Nanobody changes against a DUF1259 domain-containing protein

The target is a DUF1259 domain-containing protein from Bacillota.

Target sequence: MTTICRGFLLESIKMNGTDIPPSMGVSQAINFQTEGQKAATTGDFVLTANKVNPVVRTLKEYGIAVTALRSHMLTETPRLFFMHFWAVDNPDKLAYGLRKALGLTNTIM

Starting nanobody, numbered sequentially along the chain: QVQLQESGGGTVQPGGSLKLSCSAAPELNFRFYSRGWFRQAPGQEREFVAGIDGFTGRPYYADSVKGRFTISRDNAMNAVYLQMNSVKAEDTAVYYCAAYSILSLRFSPSRAAYWGQGTQVTVSS

The predicted pose of the binder on its target:
């Protein structure tokens, strides 16, 4: 079973004074594929700077690897960071950890 | 193996009340699953009635049942309930329980991980 979840940031994001709508790729993305007793998950969290460490800590607590962290754009307000993640583990554990991490963000799912 | 089991269906008069129950296997507990109620009348598509988010406990209702039906859960019994009040003829249907990953954002039929076998509710004078 494959689940694709997207969440939209509630923050107003601007690039050089122009609003960036969520449809332009500024959204949380979680891909989740269950096979047997395991699931594989990967995706992106889109985070303001103050959410990076709390989200990393939560993902680590549930065995979810942070595989990349990048700035979104050079000039944007607020500054956004994309955090890529990966795990293969018990599906319920991963789902719970990802849902807990989403709760630390200002996201509408 | 049966993962979800509905009960409590039957015949009820218009304006009356009925309470449906859905029990679930232990592995489908609310820490990991949201639960929903759907219904299907003959010749109709299965439609959403009510759901409860497994992570937050927040309920959601179809517009057609708001104010009349109440979804609730009992974590200890791993059960979800649908209290049906002020029932109408159009509430006549087979009612199905469904379970969803807590990562599912919508209670659509195509995203349900598990379905119950259904329980008939008939509203007649």
């Amino acid at each position: 079973m494959t689940t694709i979840c997207r969440g939209f940031l509630l923050e107003s994001i601007k690039m050089n004074g122009t609003d960036i709508p969520p449809s332009m790729g500024v959204s949380q993305a979680i891909n989740f594929q269950t096979e047997g007793q395991k699931a594989a998950t990967t995706g992106d969290f889109v985070l303001t700077a103050n959410k990076v460490n709390p989200v990393v800590r939560t993902l680590k607590e549930y065995g979810i690897a942070v595989t990349a962290l990048r700035s979104h754009m050079l000039t944007e307000t607020p500054r956004l960071f994309f955090m890529h993640f990966w795990a293969v583990d018990n599906p319920d554990k991963l789902a719970y950890g990802l849902r807990k991490a989403l709760g630390l963000t200002n996201t509408i799912m | 193996q049966v993962q979800l089991q509905e009960s409590g269906g039957g015949t009820v008069q218009p304006g009356g009340s009925l309470k449906l129950s859905c029990s679930a296997a232990p592995e489908l507990n609310f820490r990991f699953y949201s639960r929903g109620w759907f219904r299907q009348a003959p010749g109709q598509e299965r439609e959403f009635v009510a759901g409860i988010d497994g992570f937050t406990g927040r309920p959601y209702y179809a517009d057609s049942v708001k104010g009349r039906f109440t979804i609730s859960r009992d974590n200890a019994m791993n059960a979800v309930y649908l209290q049906m009040n002020s029932v109408k003829a159009e509430d006549t249907a087979v009612y199905y329980c469904a379970a969803y990953s807590i990562l599912s954002l919508r209670f659509s039929p195509s995203r349900a991980a598990y379905w119950g076998q259904g329980t008939q509710v008939t509203v007649s004078s």

All structures and binding effects here are computed rather than measured, and may be mistaken.

Following Phe55Met in CDR2, how does the binder compare with its parent, the best design so far?

Prediction: It binds worse. The binder's Phe55 rests against target Tyr96, Arg99 and Lys100, whereas the mutant has no reliable pose. A flat ring probably suits these long side chains better than flexible methionine does. The parent stays.

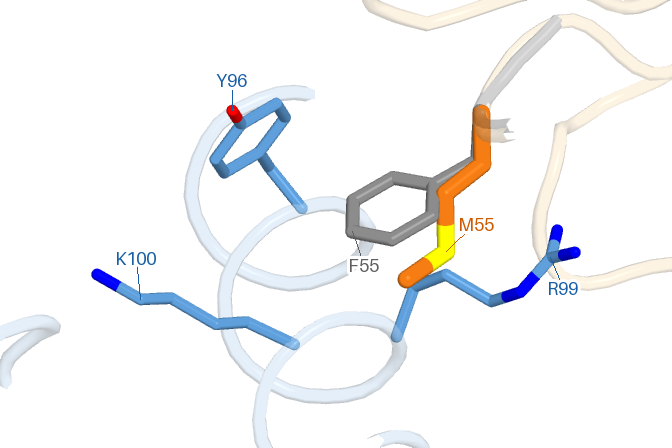
Phe55Met overlaid on the parent's pose, with the old side chain gray, the new one orange, and target Tyr96, Arg99 and Lys100 blue. Throughout, dashed lines are the polar contacts of just the one model drawn; the text counts only contacts that most of the models share.

Does Phe32Leu+Leu103Met make the binder stickier to the target?

Prediction: No, less sticky. In the parent, CDR1's Phe32 touches target Asp92 and Tyr96, while CDR3's Leu103 nestles among target Ile30, Phe32, Ala95, Leu98 and Arg99. The mutant cannot be placed confidently, so its contacts offer no explanation. Both changes are dropped.

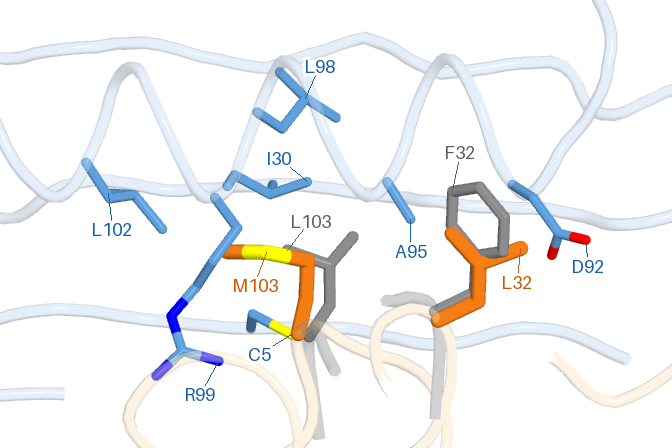
Phe32Leu+Leu103Met overlaid on the parent's pose, near target Ile30, Asp92, Ala95 and Leu98.

Does the Phe55Trp+Leu105Tyr mutant bind less well than the parent?

Prediction: No, about as well, but in a different pose. Trp55 lies against target Thr3, Cys5, Ile30, Phe32, Ala95, Leu98 and Arg99, a largely hydrophobic patch. In CDR3, position 105 trades target Cys5 and Met109 for Arg99. The rearrangement brings no clear advantage, and the parent stays.

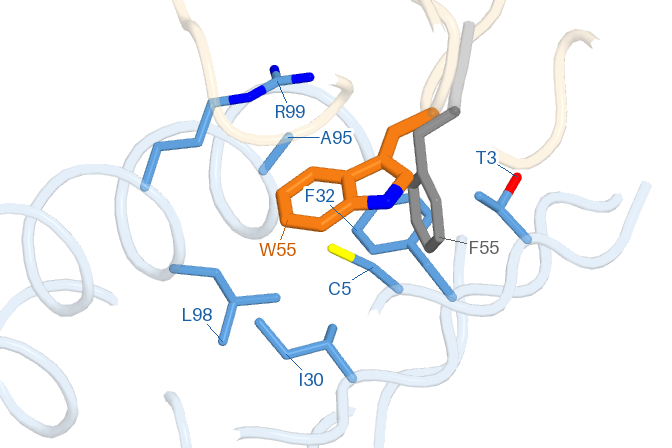
Phe55Trp with the parent overlaid on the new pose, near target Cys5, Ile30, Phe32 and Leu98.

With Phe32Ile+Ser101Phe, how does binding compare with the parent's?

Prediction: It is better. CDR3's Ser101 only grazes target Ala95, but Phe101 meets target Thr3, Phe32 and Ala95, plausibly covering nonpolar surface that serine cannot reach. Ile32 keeps target Asp92 and exchanges Tyr96 for Pro91 and Ala95. Target Asp92 also gains a hydrogen bond from binder Asn29 and a salt bridge from Arg31, although binder Ile102 and Leu103 lose some packing. This mutant becomes the parent.

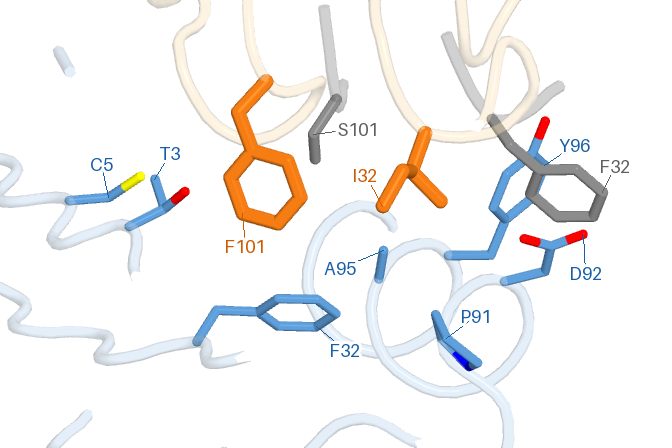
Phe32Ile+Ser101Phe beside target Thr3, Phe32, Pro91, Asp92 and Ala95.

Does Phe55Leu+Phe101Asp make the binder stickier?

Prediction: No, far less sticky, and no dependable pose emerges. The binder gives up one ring against target Tyr96, Arg99 and Lys100, and another against target Thr3, Phe32 and Ala95. Burying aspartate's charge there would probably be costly, but the two effects cannot be separated. Neither change is kept.

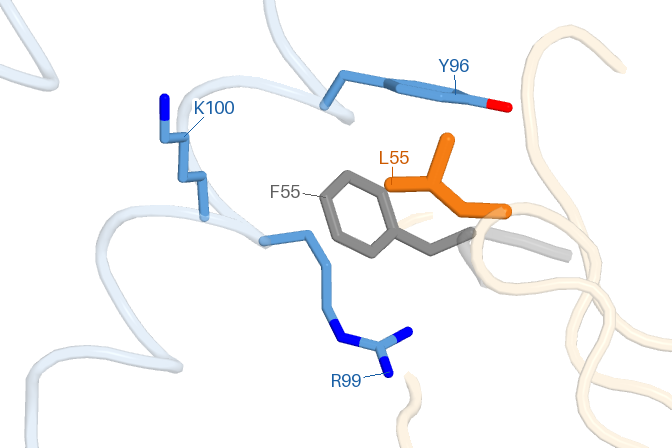
Phe55Leu overlaid on the parent's pose, beside target Tyr96, Arg99 and Lys100.

Does the Leu105Met+Ala113Ser mutant bind less well than the parent?

Prediction: No, it binds better. Met105 retains leucine's contacts with target Arg99 and Met109 and adds Leu102, perhaps through its longer reach. Binder Arg106 now meets target Ile108. Position 113 in CDR3 makes no lasting contact either way, though an indirect contribution remains possible. Both changes pass into the new parent.

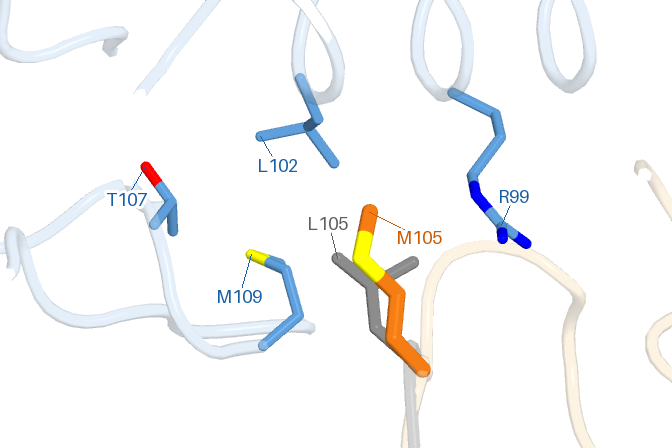
Leu105Met among target Arg99, Leu102 and Met109.

After Asn29Asp in CDR1, how does the binder compare with the parent?

Prediction: It binds worse. Asn29 hydrogen-bonds to target Asp92, whereas aspartate, despite its similar shape, sets one negative charge near another. Repulsion is the likely cause. Binder Ile32 also loses target Pro91, and binder Leu103 loses target Leu102. Asn29 stays.

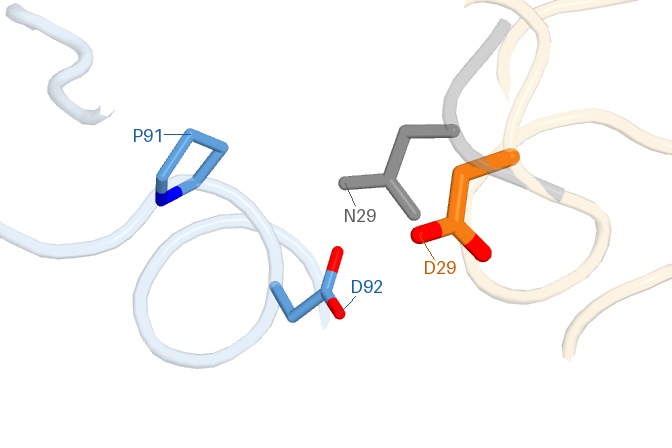
Asn29Asp near target Pro91 and Asp92.

Does Tyr33Phe+Gly54Pro make the binder stickier?

Prediction: No, far less sticky. In CDR1, Phe33 settles against target Met1, which tyrosine only brushes, and binder Phe101 reaches Met1 too. In CDR2, however, Gly54's backbone hydrogen bond to target Tyr96 disappears, while binder Phe55 loses target Lys100 and Ile102 loses target Ala95. Proline has no backbone NH and restricts loop shape, making it the likelier cause, though it is not tested alone. The parent stays.

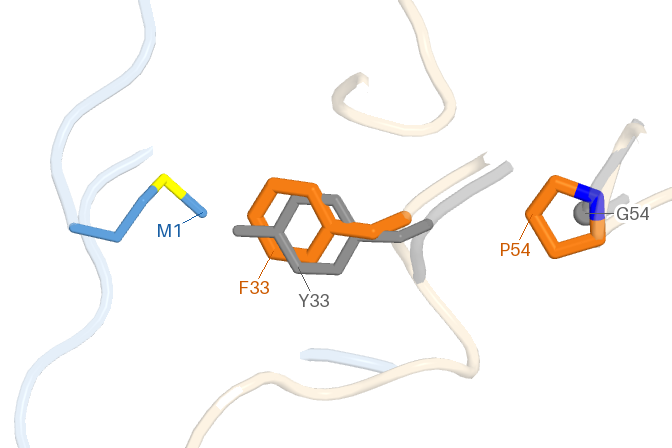
Tyr33Phe+Gly54Pro, shown with target Met1.

Does the Phe101Ser mutant bind less well than the parent?

Prediction: Yes, less well. The parent's Phe101 covers target Thr3, Cys5, Phe32 and Ala95, while serine holds no stable contact. Binder Arg31 also loses its salt bridge to target Asp92 and its backbone hydrogen bond to Tyr96, although binder Ile102 regains target Arg99. This reversal isolates the ring's value and suggests that it also steadies CDR1. Phe101 stays.

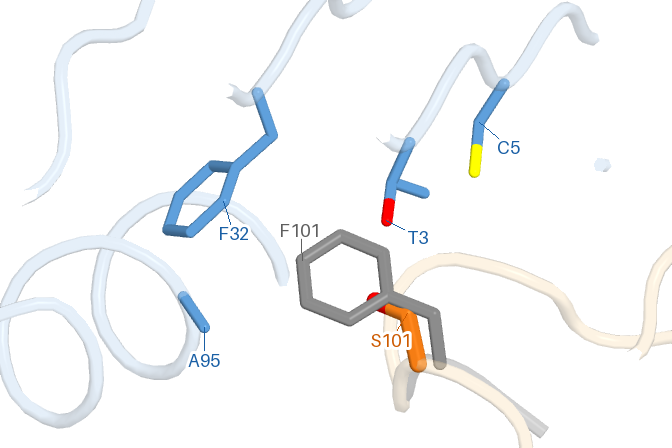
Phe101Ser facing target Thr3, Cys5, Phe32 and Ala95.

Following Phe101Ala, how does the binder compare with the parent?

Prediction: It binds far worse, with no trustworthy pose. Alanine is nonpolar, but presumably too small to span target Thr3, Cys5, Phe32 and Ala95 as the ring does. The contacts do not explain why it fares worse than serine. The change is dropped.

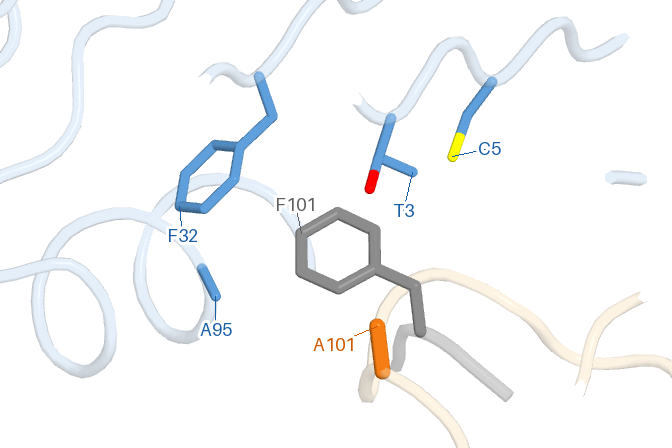
Phe101Ala facing target Thr3, Cys5, Phe32 and Ala95.

Does Phe55Leu alone make the binder stickier?

Prediction: No, far less sticky. Leucine still touches target Tyr96 and Arg99 but loses Lys100, and a new contact between binder Tyr33 and target Met1 does not compensate. Together with the methionine result, this suggests that the site favors a broad aromatic face over an aliphatic chain. Phe55 stays.

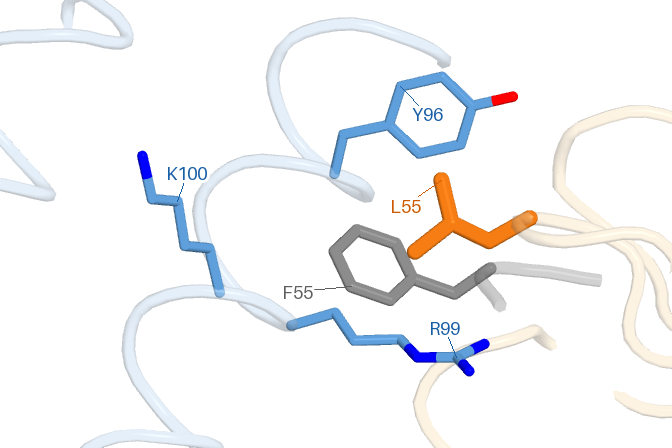
Phe55Leu beside target Tyr96, Arg99 and Lys100.

Does the Arg31Asp+Met105Leu mutant bind less well than the parent?

Prediction: Yes, much less well. CDR1's Arg31 forms a salt bridge with target Asp92 and a backbone hydrogen bond with Tyr96. Asp31 loses both and brings a like charge near Asp92, which also loses its bond to binder Asn29. Leu105 keeps target Arg99 and Met109 but misses Leu102. Repulsion would echo Asn29Asp, though both changes may contribute. Neither is kept.

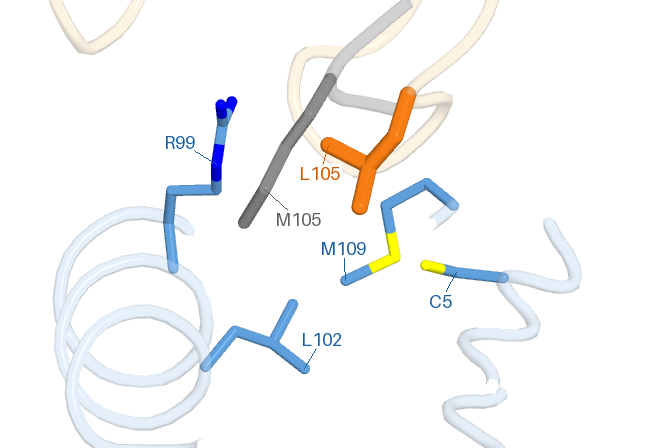
Met105Leu near target Arg99, Leu102 and Met109.

With Ser104Trp in CDR3, how does binding compare with the parent's?

Prediction: It is better. Ser104 has no persistent contact, whereas tryptophan lies against target Cys5 and Met109. Its large ring probably suits these sulfur-containing side chains and buries additional nonpolar surface. Binder Tyr33 also picks up target Met1. This mutant becomes the parent.

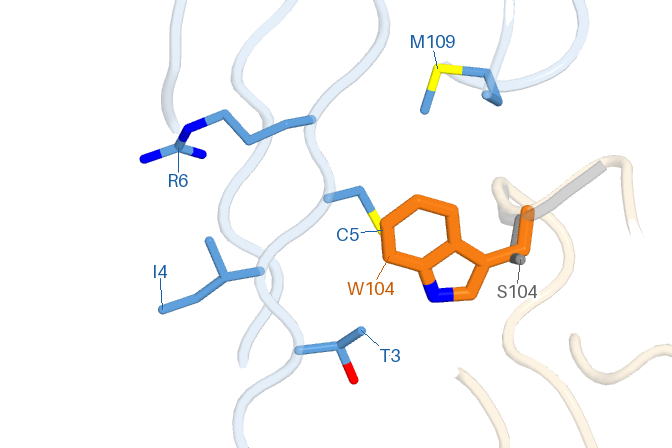
Ser104Trp beside target Cys5 and Met109.

Does Ile102Leu+Arg111Asn, both in CDR3, make the binder stickier?

Prediction: No, about equally sticky. Like isoleucine, Leu102 touches target Ala95 and Tyr96 and hydrogen-bonds to Arg99 through its backbone, a bond that needs no particular side chain. Position 111 makes no regular contact before or after. The parent stays.

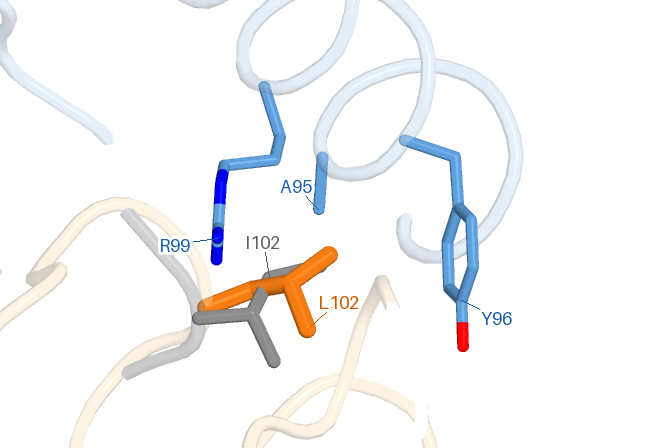
Ile102Leu against target Ala95, Tyr96 and Arg99.

Does the Trp104Tyr+Met105Ile mutant bind less well than the parent?

Prediction: Yes, less well. Tyr104 keeps target Cys5 and Met109 and adds a hydrogen bond to the backbone of Ile4. But where Met105 sits against target Arg99, Leu102 and Met109, the shorter, branched Ile105 only skims Arg99, Thr107 and Met109. Lost packing may outweigh the new bond, though the smaller ring could matter too. Both changes are dropped.

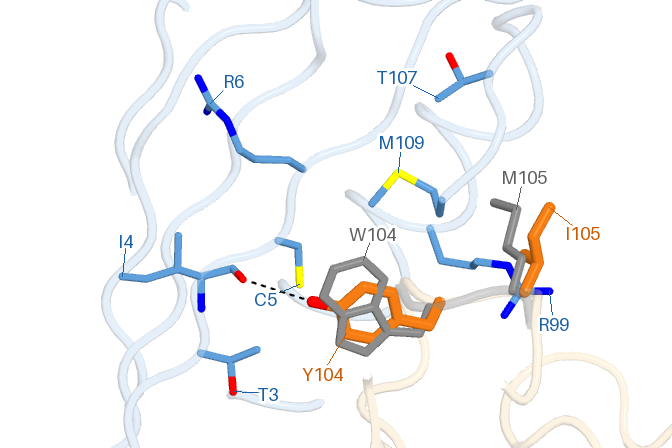
Trp104Tyr+Met105Ile near target Ile4, Cys5, Arg99 and Met109.

Following Leu28Tyr+Ile102Leu, how does the binder compare with the parent?

Prediction: It binds comparably. Position 28 in CDR1 has no sustained contact with either side chain, and Leu102 again preserves the interactions with target Ala95, Tyr96 and Arg99. Binder Tyr33 loses target Met1, which suggests that this contact matters little. The parent stays.

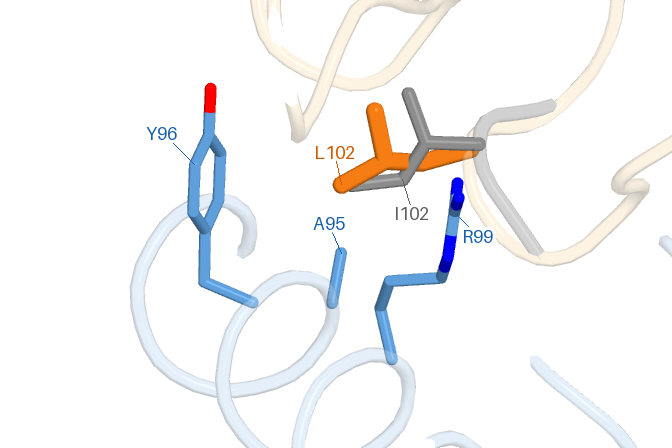
Ile102Leu beside target Ala95, Tyr96 and Arg99.

The best design overall carries Phe32Ile+Ser101Phe+Ser104Trp+Leu105Met+Ala113Ser. It is predicted to bind far better than the starting nanobody, with a confidently modelled interface.

Final sequence: QVQLQESGGGTVQPGGSLKLSCSAAPELNFRIYSRGWFRQAPGQEREFVAGIDGFTGRPYYADSVKGRFTISRDNAMNAVYLQMNSVKAEDTAVYYCAAYFILWMRFSPSRASYWGQGTQVTVSS

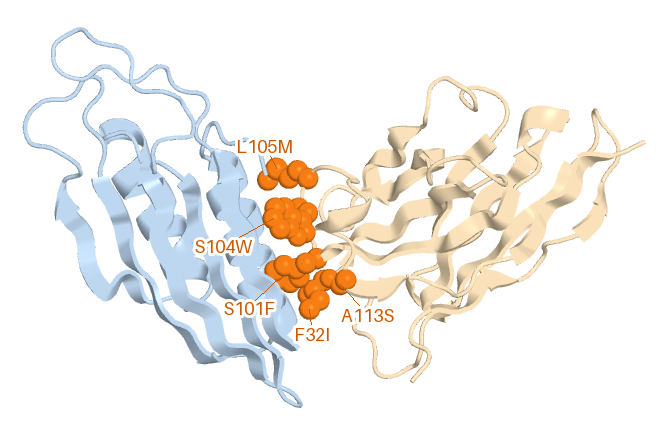
The whole final complex, with the target pale blue, the binder pale orange and side chains that differ from the start as orange spheres.

The predictions favor large nonpolar CDR3 side chains covering the target's strand residues and the neighboring helix. Binder Phe101, against target Thr3, Cys5, Phe32 and Ala95, and Trp104, against target Cys5 and Met109, have the clearest support. Binder Leu103 sits among target Cys5, Ile30, Leu98, Arg99 and Leu102. Methionine appears to suit position 105, and either isoleucine or leucine serves at 102.

Along the helix, the predictions favor the aromatic binder Phe55 over target Tyr96, Arg99 and Lys100, with binder Asp53 pairing with Arg99. Target Asp92 is best met by a hydrogen-bond donor and a positive charge, supplied by binder Asn29 and Arg31, with Ile32 packed alongside. They disfavor acidic residues near target Asp92, small side chains at binder position 101, methionine or leucine at 55 and, less certainly, proline at 54.